# Mutations in a minibinder against an Acinetobacter Immunity protein 30 domain-containing protein

The target was an Immunity protein 30 domain-containing protein from Acinetobacter.

Target sequence: MTTHTLEQAINNLTKEIQMNHFSNVKDIDNKLAEIMAFNNYLVIRPLARLLEDNAQNDEAIFSIIHSIESFDDDVYIHEIINEFPYLVSKSPYWTTILLIRILNSDIARKCIIEKVSLTTPAIKNSILFLLQRINEEKPKCSEKIIPLMRAVNTI

Starting binder sequence: MMDFEEINEPDIRALAYRLQLFLRENPGARAEDYRAIFAKVRERKGDEGSELIDRLEREVLAS

Predicted structure:
Amino acid sequence: MTTHTLEQAINNLTKEIQMNHFSNVKDIDNKLAEIMAFNNYLVIRPLARLLEDNAQNDEAIFSIIHSIESFDDDVYIHEIINEFPYLVSKSPYWTTILLIRILNSDIARKCIIEKVSLTTPAIKNSILFLLQRINEEKPKCSEKIIPLMRAVNTI
Amino acid sequence: MMDFEEINEPDIRALAYRLQLFLRENPGARAEDYRAIFAKVRERKGDEGSELIDRLEREVLAS
Repeated sequence: MTTHTLEQAINNLTKEIQMNHFSNVKDIDNKLAEIMAFNNYLVIRPLARLLEDNAQNDEAIFSIIHSIESFDDDVYIHEIINEFPYLVSKSPYWTTILLIRILNSDIARKCIIEKVSLTTPAIKNSILFLLQRINEEKPKCSEKIIPLMRAVNTI
Repeated sequence: MMDFEEINEPDIRALAYRLQLFLRENPGARAEDYRAIFAKVRERKGDEGSELIDRLEREVLAS
């Protein structure tokens, strides 16, 4: 049985995605299963960094999204918002989807609102950017956006 | 499980495939092991796709 280290397992998935841009759903799912077997929240940031807006197959993207969202909300939201400044630049479409999914959950939305006031200006600016995109693309989310927008603008 | 070819939403198709892997690797899993997964998926998805998620949950729990 293969005994990849966590770093090796993440590296294997990274190479797969760099080569074929999410075209091989089965292979991605198999590599993700190996990574998730470590049950280590430190995978959230490197996995989120793999998202691509021009991915060949959205199903494979959602496999990553479901994997990182499977961790406890407190841990997931802490890790993911620290990656937002990088992610809004690299994969703004999927990063917007991540925030929409947080806003959809009453528990997760409360969690991000509580955390954002203590974050850096870079994180706050990235969240403001994402909220503007959500307001343009999903007007039905407007009520959920307002409390978070307030929290981000509070000193 | 539902036929994957009939699932039009990539989000839900990814969930269905992942649950199949989980069931294969955890044959002793019980209903409560799955409830947290489905609850979180519903929370993240919001109003969209809830009928398909409900069907998927029923199929998993019926076994």

All structures and outcomes described here came from prediction rather than measurement.

## 1. A14->R

A14, on the binder's first helix, rested against target E59 and F62. All told, the A14->R mutant was predicted to bind more weakly than its parent, the best design so far, and was set aside. It had no reliable modelled position on the target. Although arginine can pair with glutamate, the space beside target F62 probably suited a methyl group better than a long, charged side chain.

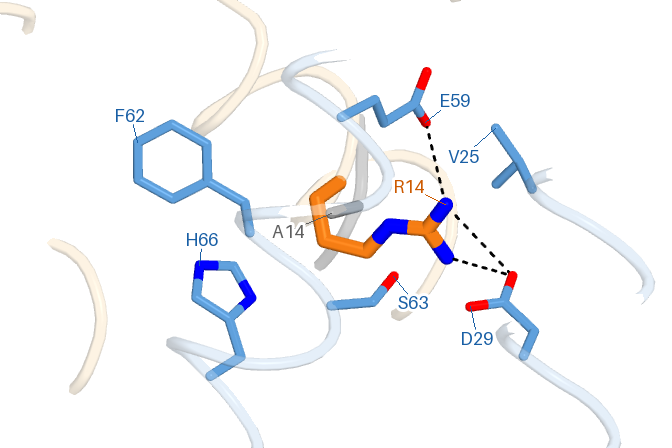
A14->R near target E59, F62, S63 and H66, with the old side chain in gray, the new one in orange and target residues in blue. The close-ups each come from a single predicted structure, whose polar contacts are dashed; the text counts only contacts that most of the models share.

## 2. R18->L

Binder R18, one turn further along, donated a hydrogen bond to the backbone of target H66. R18->L was worth a look because it severely impaired predicted binding, and the parent was retained. The mutant could not be placed with confidence. Leucine has neither a charge nor a side-chain donor, so it may have been a poor match for this polar part of the interface.

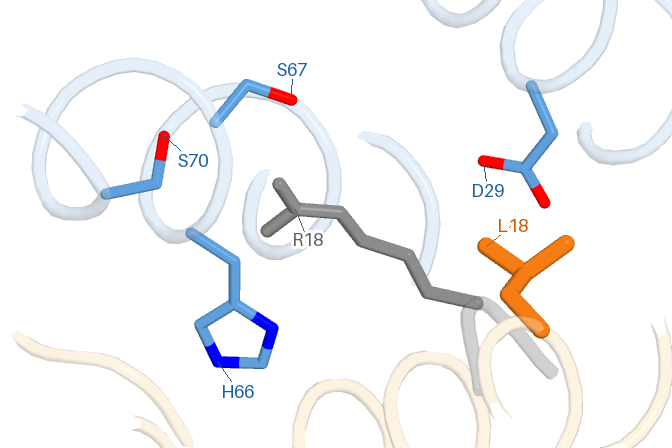
R18->L, overlaid on the parent's pose, near target D29, H66, S67 and S70.

## 3. P10->K

P10, at the start of the binder's first helix, lay against target D58, E59 and F62. For the P10->K mutant, predicted affinity fell sharply relative to the parent, and the mutation was dropped. No dependable binding arrangement emerged. The two target acids might seem to invite a lysine, but the compact proline ring, and perhaps its restraint of the backbone, appeared to matter more than complementary charge.

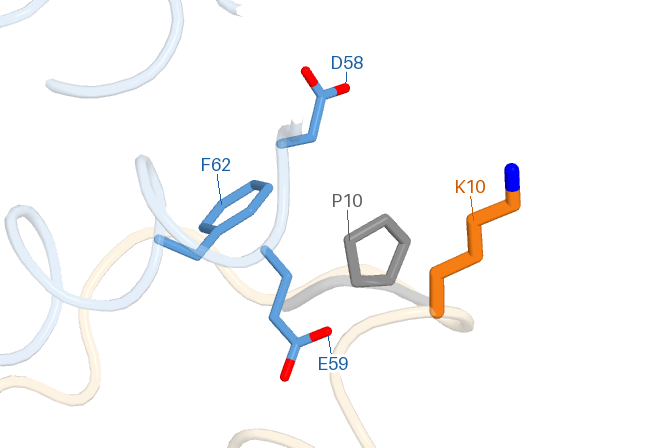
P10->K, overlaid on the parent's pose, beside target D58, E59 and F62.

## 4. K40->H

K40, on the binder's second helix, formed a salt bridge with target D73 and a hydrogen bond to the backbone of target E69. Computed affinity after K40->H stood about level with that of the parent, which was kept.

Histidine preserved the hydrogen bond and leaned against target E69, but lost the salt bridge. A close approach between two acids, binder E43 and target D73, also disappeared. The added packing and reduced repulsion may have offset the missing ion pair.

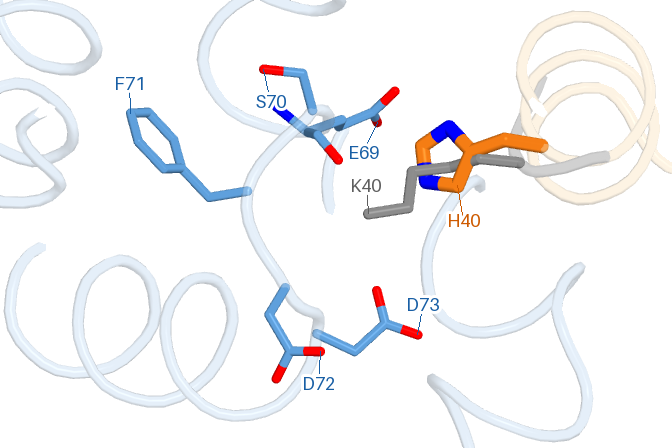
K40->H beside target E69, F71 and D73.

## 5. P10->K and R44->Q

This mutant replaced binder P10, which touched target D58, E59 and F62, together with R44 on the second helix. R44 lay along target E69 and R101, formed salt bridges with E69 and D73, and had a backbone hydrogen bond with N104. Set against the parent, the double mutant was a far weaker predicted binder and was discarded.

Its contacts could not be assigned reliably. Glutamine cannot form salt bridges, but P10->K had been very damaging alone, so the cost of R44->Q remained unknown.

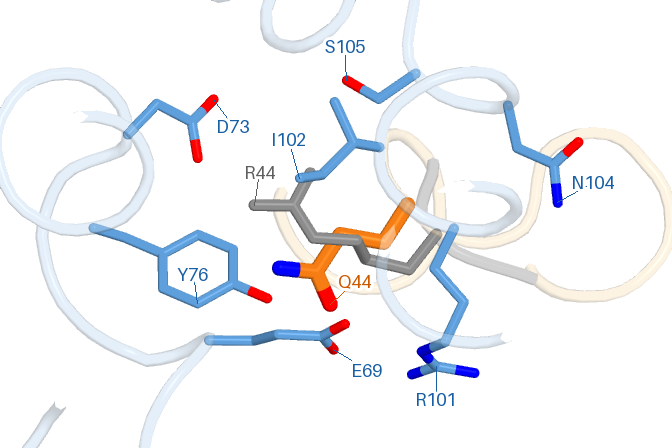
R44->Q, overlaid on the parent's pose, among target E69, D73, R101 and N104.

## 6. R44->G and E48->Q

Binder R44 paired with target E69 and D73, while E48, in the following loop, paired with target K138. All told, the mutant carrying R44->G and E48->Q was predicted to bind much more weakly, and neither mutation was kept.

No convincing complex was obtained. Both mutations removed charges that complemented the target, and glycine also gives up side-chain packing and tends to loosen a helix. Any of these effects could have contributed.

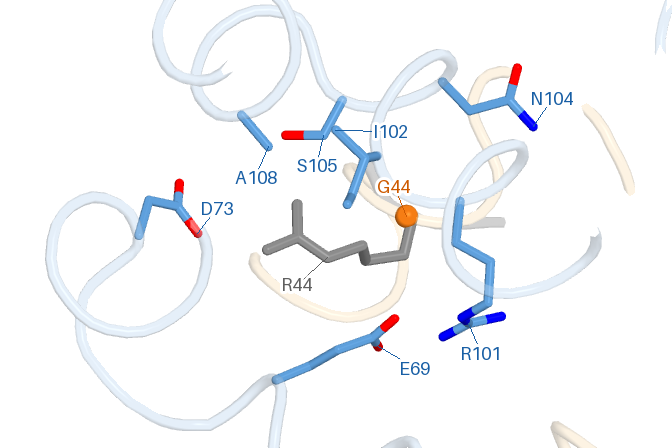
R44->G near target E69, D73, R101 and N104.

## 7. F4->P and E59->S

F4 lay in the binder's N-terminal loop, and the binder's own E59 lay on its third helix. Neither made a lasting contact with the target. The pairing of F4->P with E59->S deserved attention because it greatly improved predicted binding, and this mutant became the parent.

Neither new residue engaged the target steadily, so contacts did not explain the gain. An effect on the binder's own conformation was possible, but could not be credited to either mutation separately.

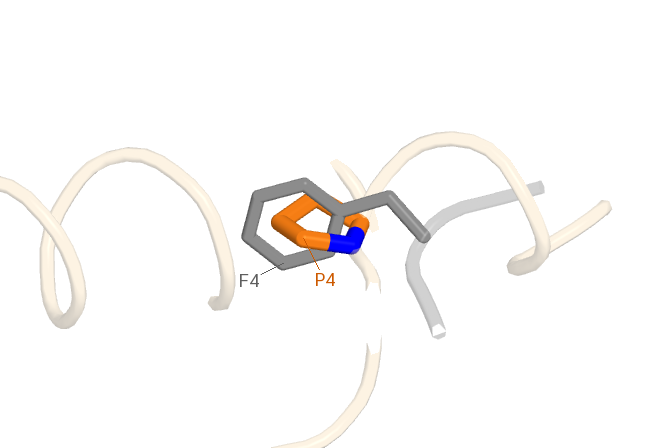
F4->P, with no target residue near enough to be drawn.

## 8. E25->L

E25, toward the end of the binder's first helix, had no consistent partner on the target. For the E25->L mutant, predicted affinity stayed about level with the parent's, and glutamate was retained. Leucine only grazed target A33, probably burying too little nonpolar surface to matter.

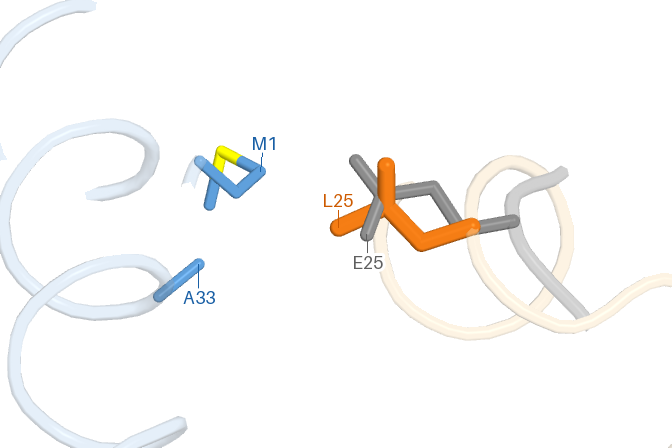
E25->L near target M1 and A33.

## 9. P10->A and R18->Y

Binder P10 sat against target D58, E59 and F62, and binder R18 reached the backbone of target H66. Predicted affinity after P10->A and R18->Y stood far below that of the parent, so both were rejected.

The mutant's placement was uncertain. Alanine offers less surface and rigidity than proline, while tyrosine puts a bulky neutral ring in place of a flexible cation. The result agreed with the earlier sensitivity of both positions, without showing which mutation cost more.

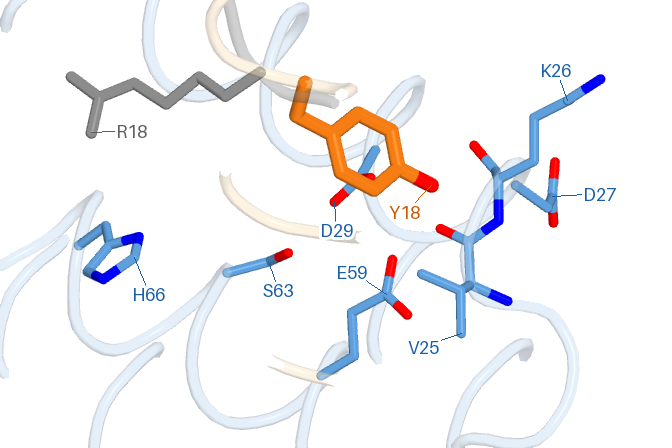
R18->Y, overlaid on the parent's pose, near target D29, E59, S63 and H66.

## 10. E9->D

Binder E9 occupied the loop just before the first helix and made no persistent target contact. The E9->D mutant, set against the parent, was a stronger predicted binder and took its place.

D9 likewise had no steady partner on the target. Elsewhere, binder V41 came to rest against target H66, while binder R18 lost its hydrogen bond to that residue's backbone. Aspartate often caps the start of a helix, and may have subtly adjusted how the binder sat. The result also suggested that the value of R18 went beyond that one hydrogen bond.

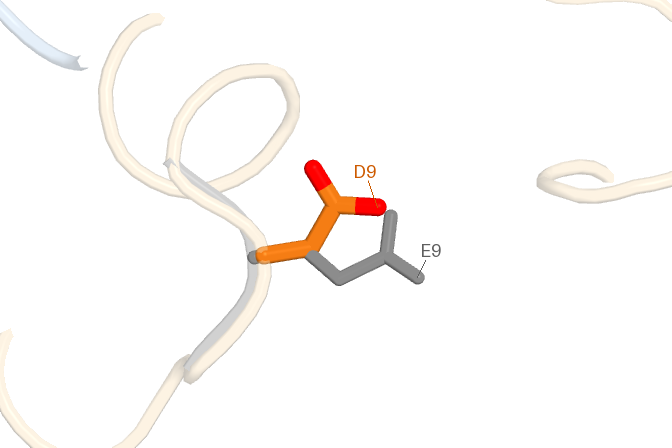
E9->D, with no target residue close enough to be shown.

## 11. D11->S and L15->K

On the binder's first helix, D11 touched target F62, hydrogen-bonded to H66 and formed a salt bridge with R101. Binder L15 just brushed target H66. All told, the mutant with D11->S and L15->K was predicted to bind far more weakly, and the parent stood.

The mutant had no well-defined place on the target. Serine lacked the charge to pair with target R101, and lysine may have added repulsion or disturbed the binder's own packing. These effects could not be separated.

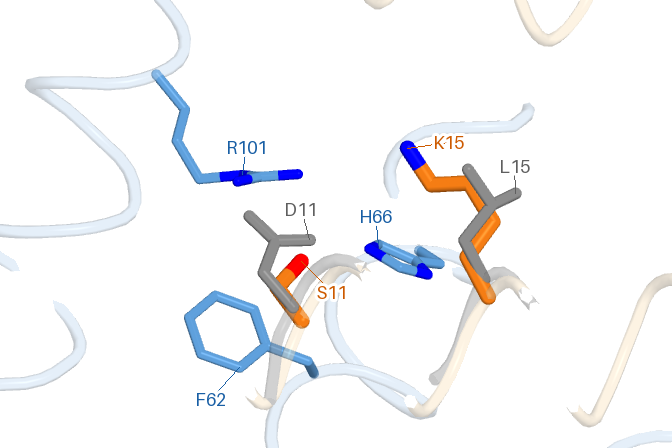
D11->S and L15->K, overlaid on the parent's pose, beside target F62, H66 and R101.

## 12. D11->F and R44->H

Binder D11 and R44 met target R101 from different helices, the first through a salt bridge and the second through packing. R44 also paired with target E69 and D73. The combination of D11->F and R44->H was instructive because it greatly impaired predicted binding, and it was not carried forward.

No trustworthy structure of the complex resulted. Replacing two charged side chains with largely neutral rings plausibly dismantled the network of ion pairs, although the share of each mutation was unknown.

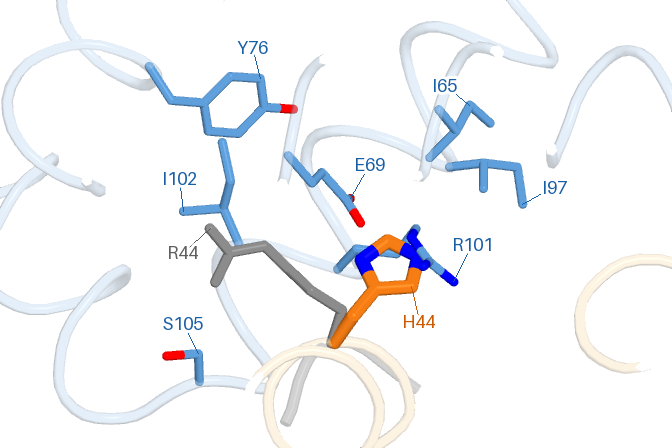
R44->H, overlaid on the parent's pose, near target E69, Y76, R101 and I102.

## 13. Y17->N and E43->Q

In this parent, Y17 on the first helix rested on target E59. E43 on the second helix touched and hydrogen-bonded to target S105, but lay near the like charge of target D73. For the mutant with Y17->N and E43->Q, computed affinity stayed about level, and the parent was kept.

Binder N17 hydrogen-bonded to target E59, while Q43 only skimmed target R101, N104 and S105. The salt bridge from binder E48 to target K138 was lost. The new hydrogen bond and relief from repulsion may have balanced the contacts given up.

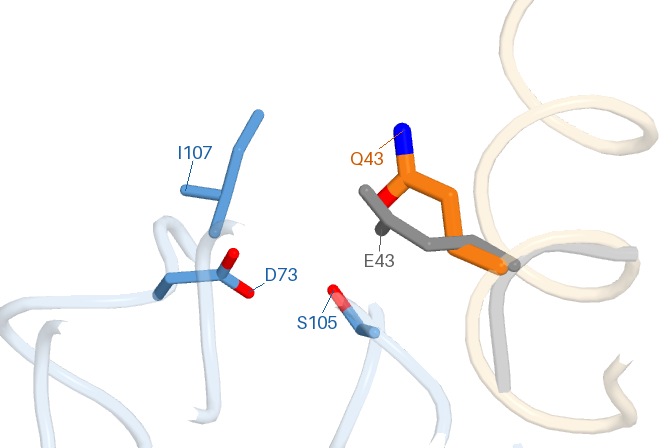
E43->Q near target D73, S105 and I107.

## 14. D11->E

Binder D11 engaged target F62, H66 and R101, and D11->E lengthened it by one methylene group. Predicted affinity after this mutation stood roughly level with that of the parent, so aspartate remained.

Glutamate kept the contact with target F62, the hydrogen bond to H66 and the salt bridge with R101, and added packing against H66. The site appeared to accept a carboxylate at either length.

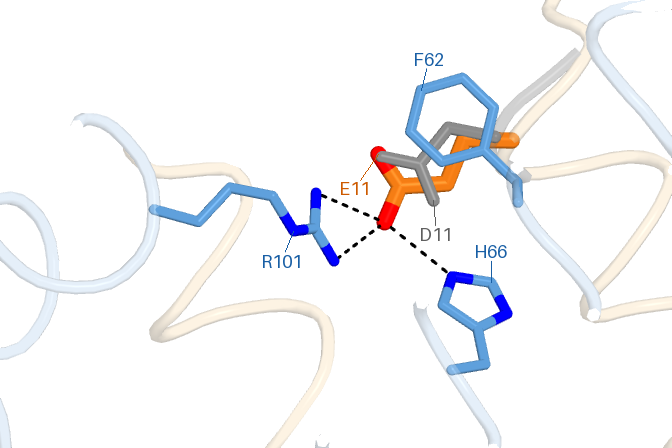
D11->E beside target F62, H66 and R101.

## 15. F38->I

F38, on the binder's second helix, had no sustained contact with the target. The F38->I mutant, set against the parent, was predicted to be a stronger binder and became the new parent.

Isoleucine made no regular target contact either, leaving the gain unexplained by the interface. The smaller hydrophobic side chain may have altered how the binder's helices fitted together.

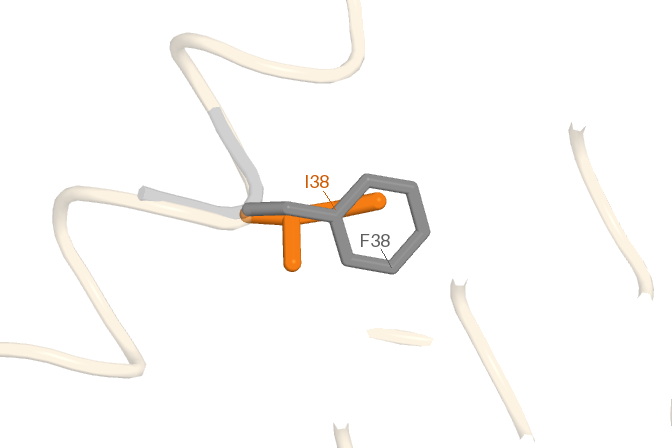
F38->I, with no target residue near enough to appear.

## 16. E25->L

E25->L was tested again in a parent that now included D9 and I38. Binder E25 still had no stable target contact. All told, the mutant was predicted to bind much as the parent did, and it was not adopted. Leucine again made only glancing contact with target A33, suggesting that this position remained peripheral.

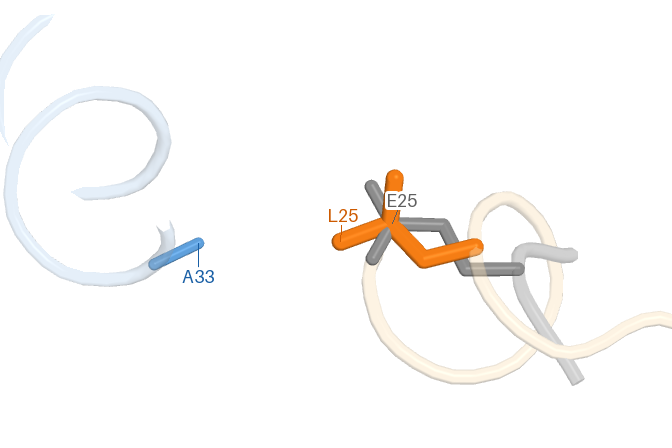
E25->L near target A33.

## The best design and what the predictions favored

The best design carried F4->P, E9->D, F38->I and E59->S. It was predicted to bind far better than the starting design, and its interface was modelled with confidence.

Final binder sequence: MMDPEEINDPDIRALAYRLQLFLRENPGARAEDYRAIIAKVRERKGDEGSELIDRLERSVLAS

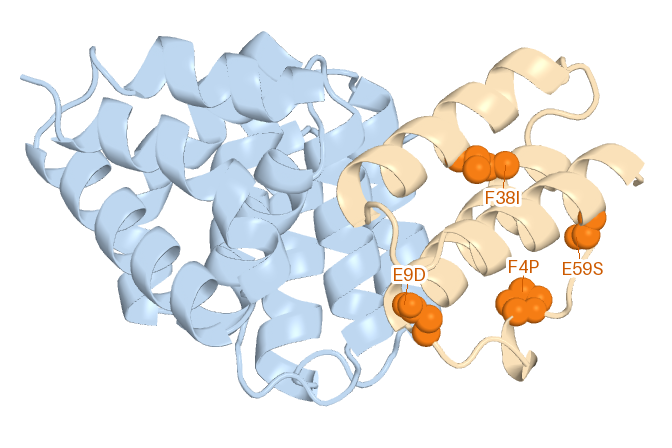
The whole final complex, with the target in pale blue, the binder in pale orange and the side chains that differ from the start as orange spheres.

On the binder's first helix, the predictions favored compact residues against target E59 and F62, namely proline at position 10 and alanine at 14. Position 11 suited either aspartate or glutamate, reaching target H66 and R101. Binder R13 paired with target E59 but was never varied. Arginine was preferred to leucine at 18, although its hydrogen bond did not persist.

On the second helix, the favored design placed R44 against target E69, D73 and R101, with binder V41 on target H66. The backbone hydrogen bond of binder K45 with target N104 and the salt bridge from binder E48 to target K138 extended this patch. Every mutant lacking R44 fared far worse in prediction, though each also carried a second mutation. Binder positions 17, 25, 40 and 43 tolerated the replacements tried.

The predictions argued against long cations at binder positions 10 and 14, even beside target acids, and less directly against removing the charges at 11 and 44. They favored preserving this close packing and charge pairing while varying the supporting residues, since every retained mutation lay at a position without steady target contact.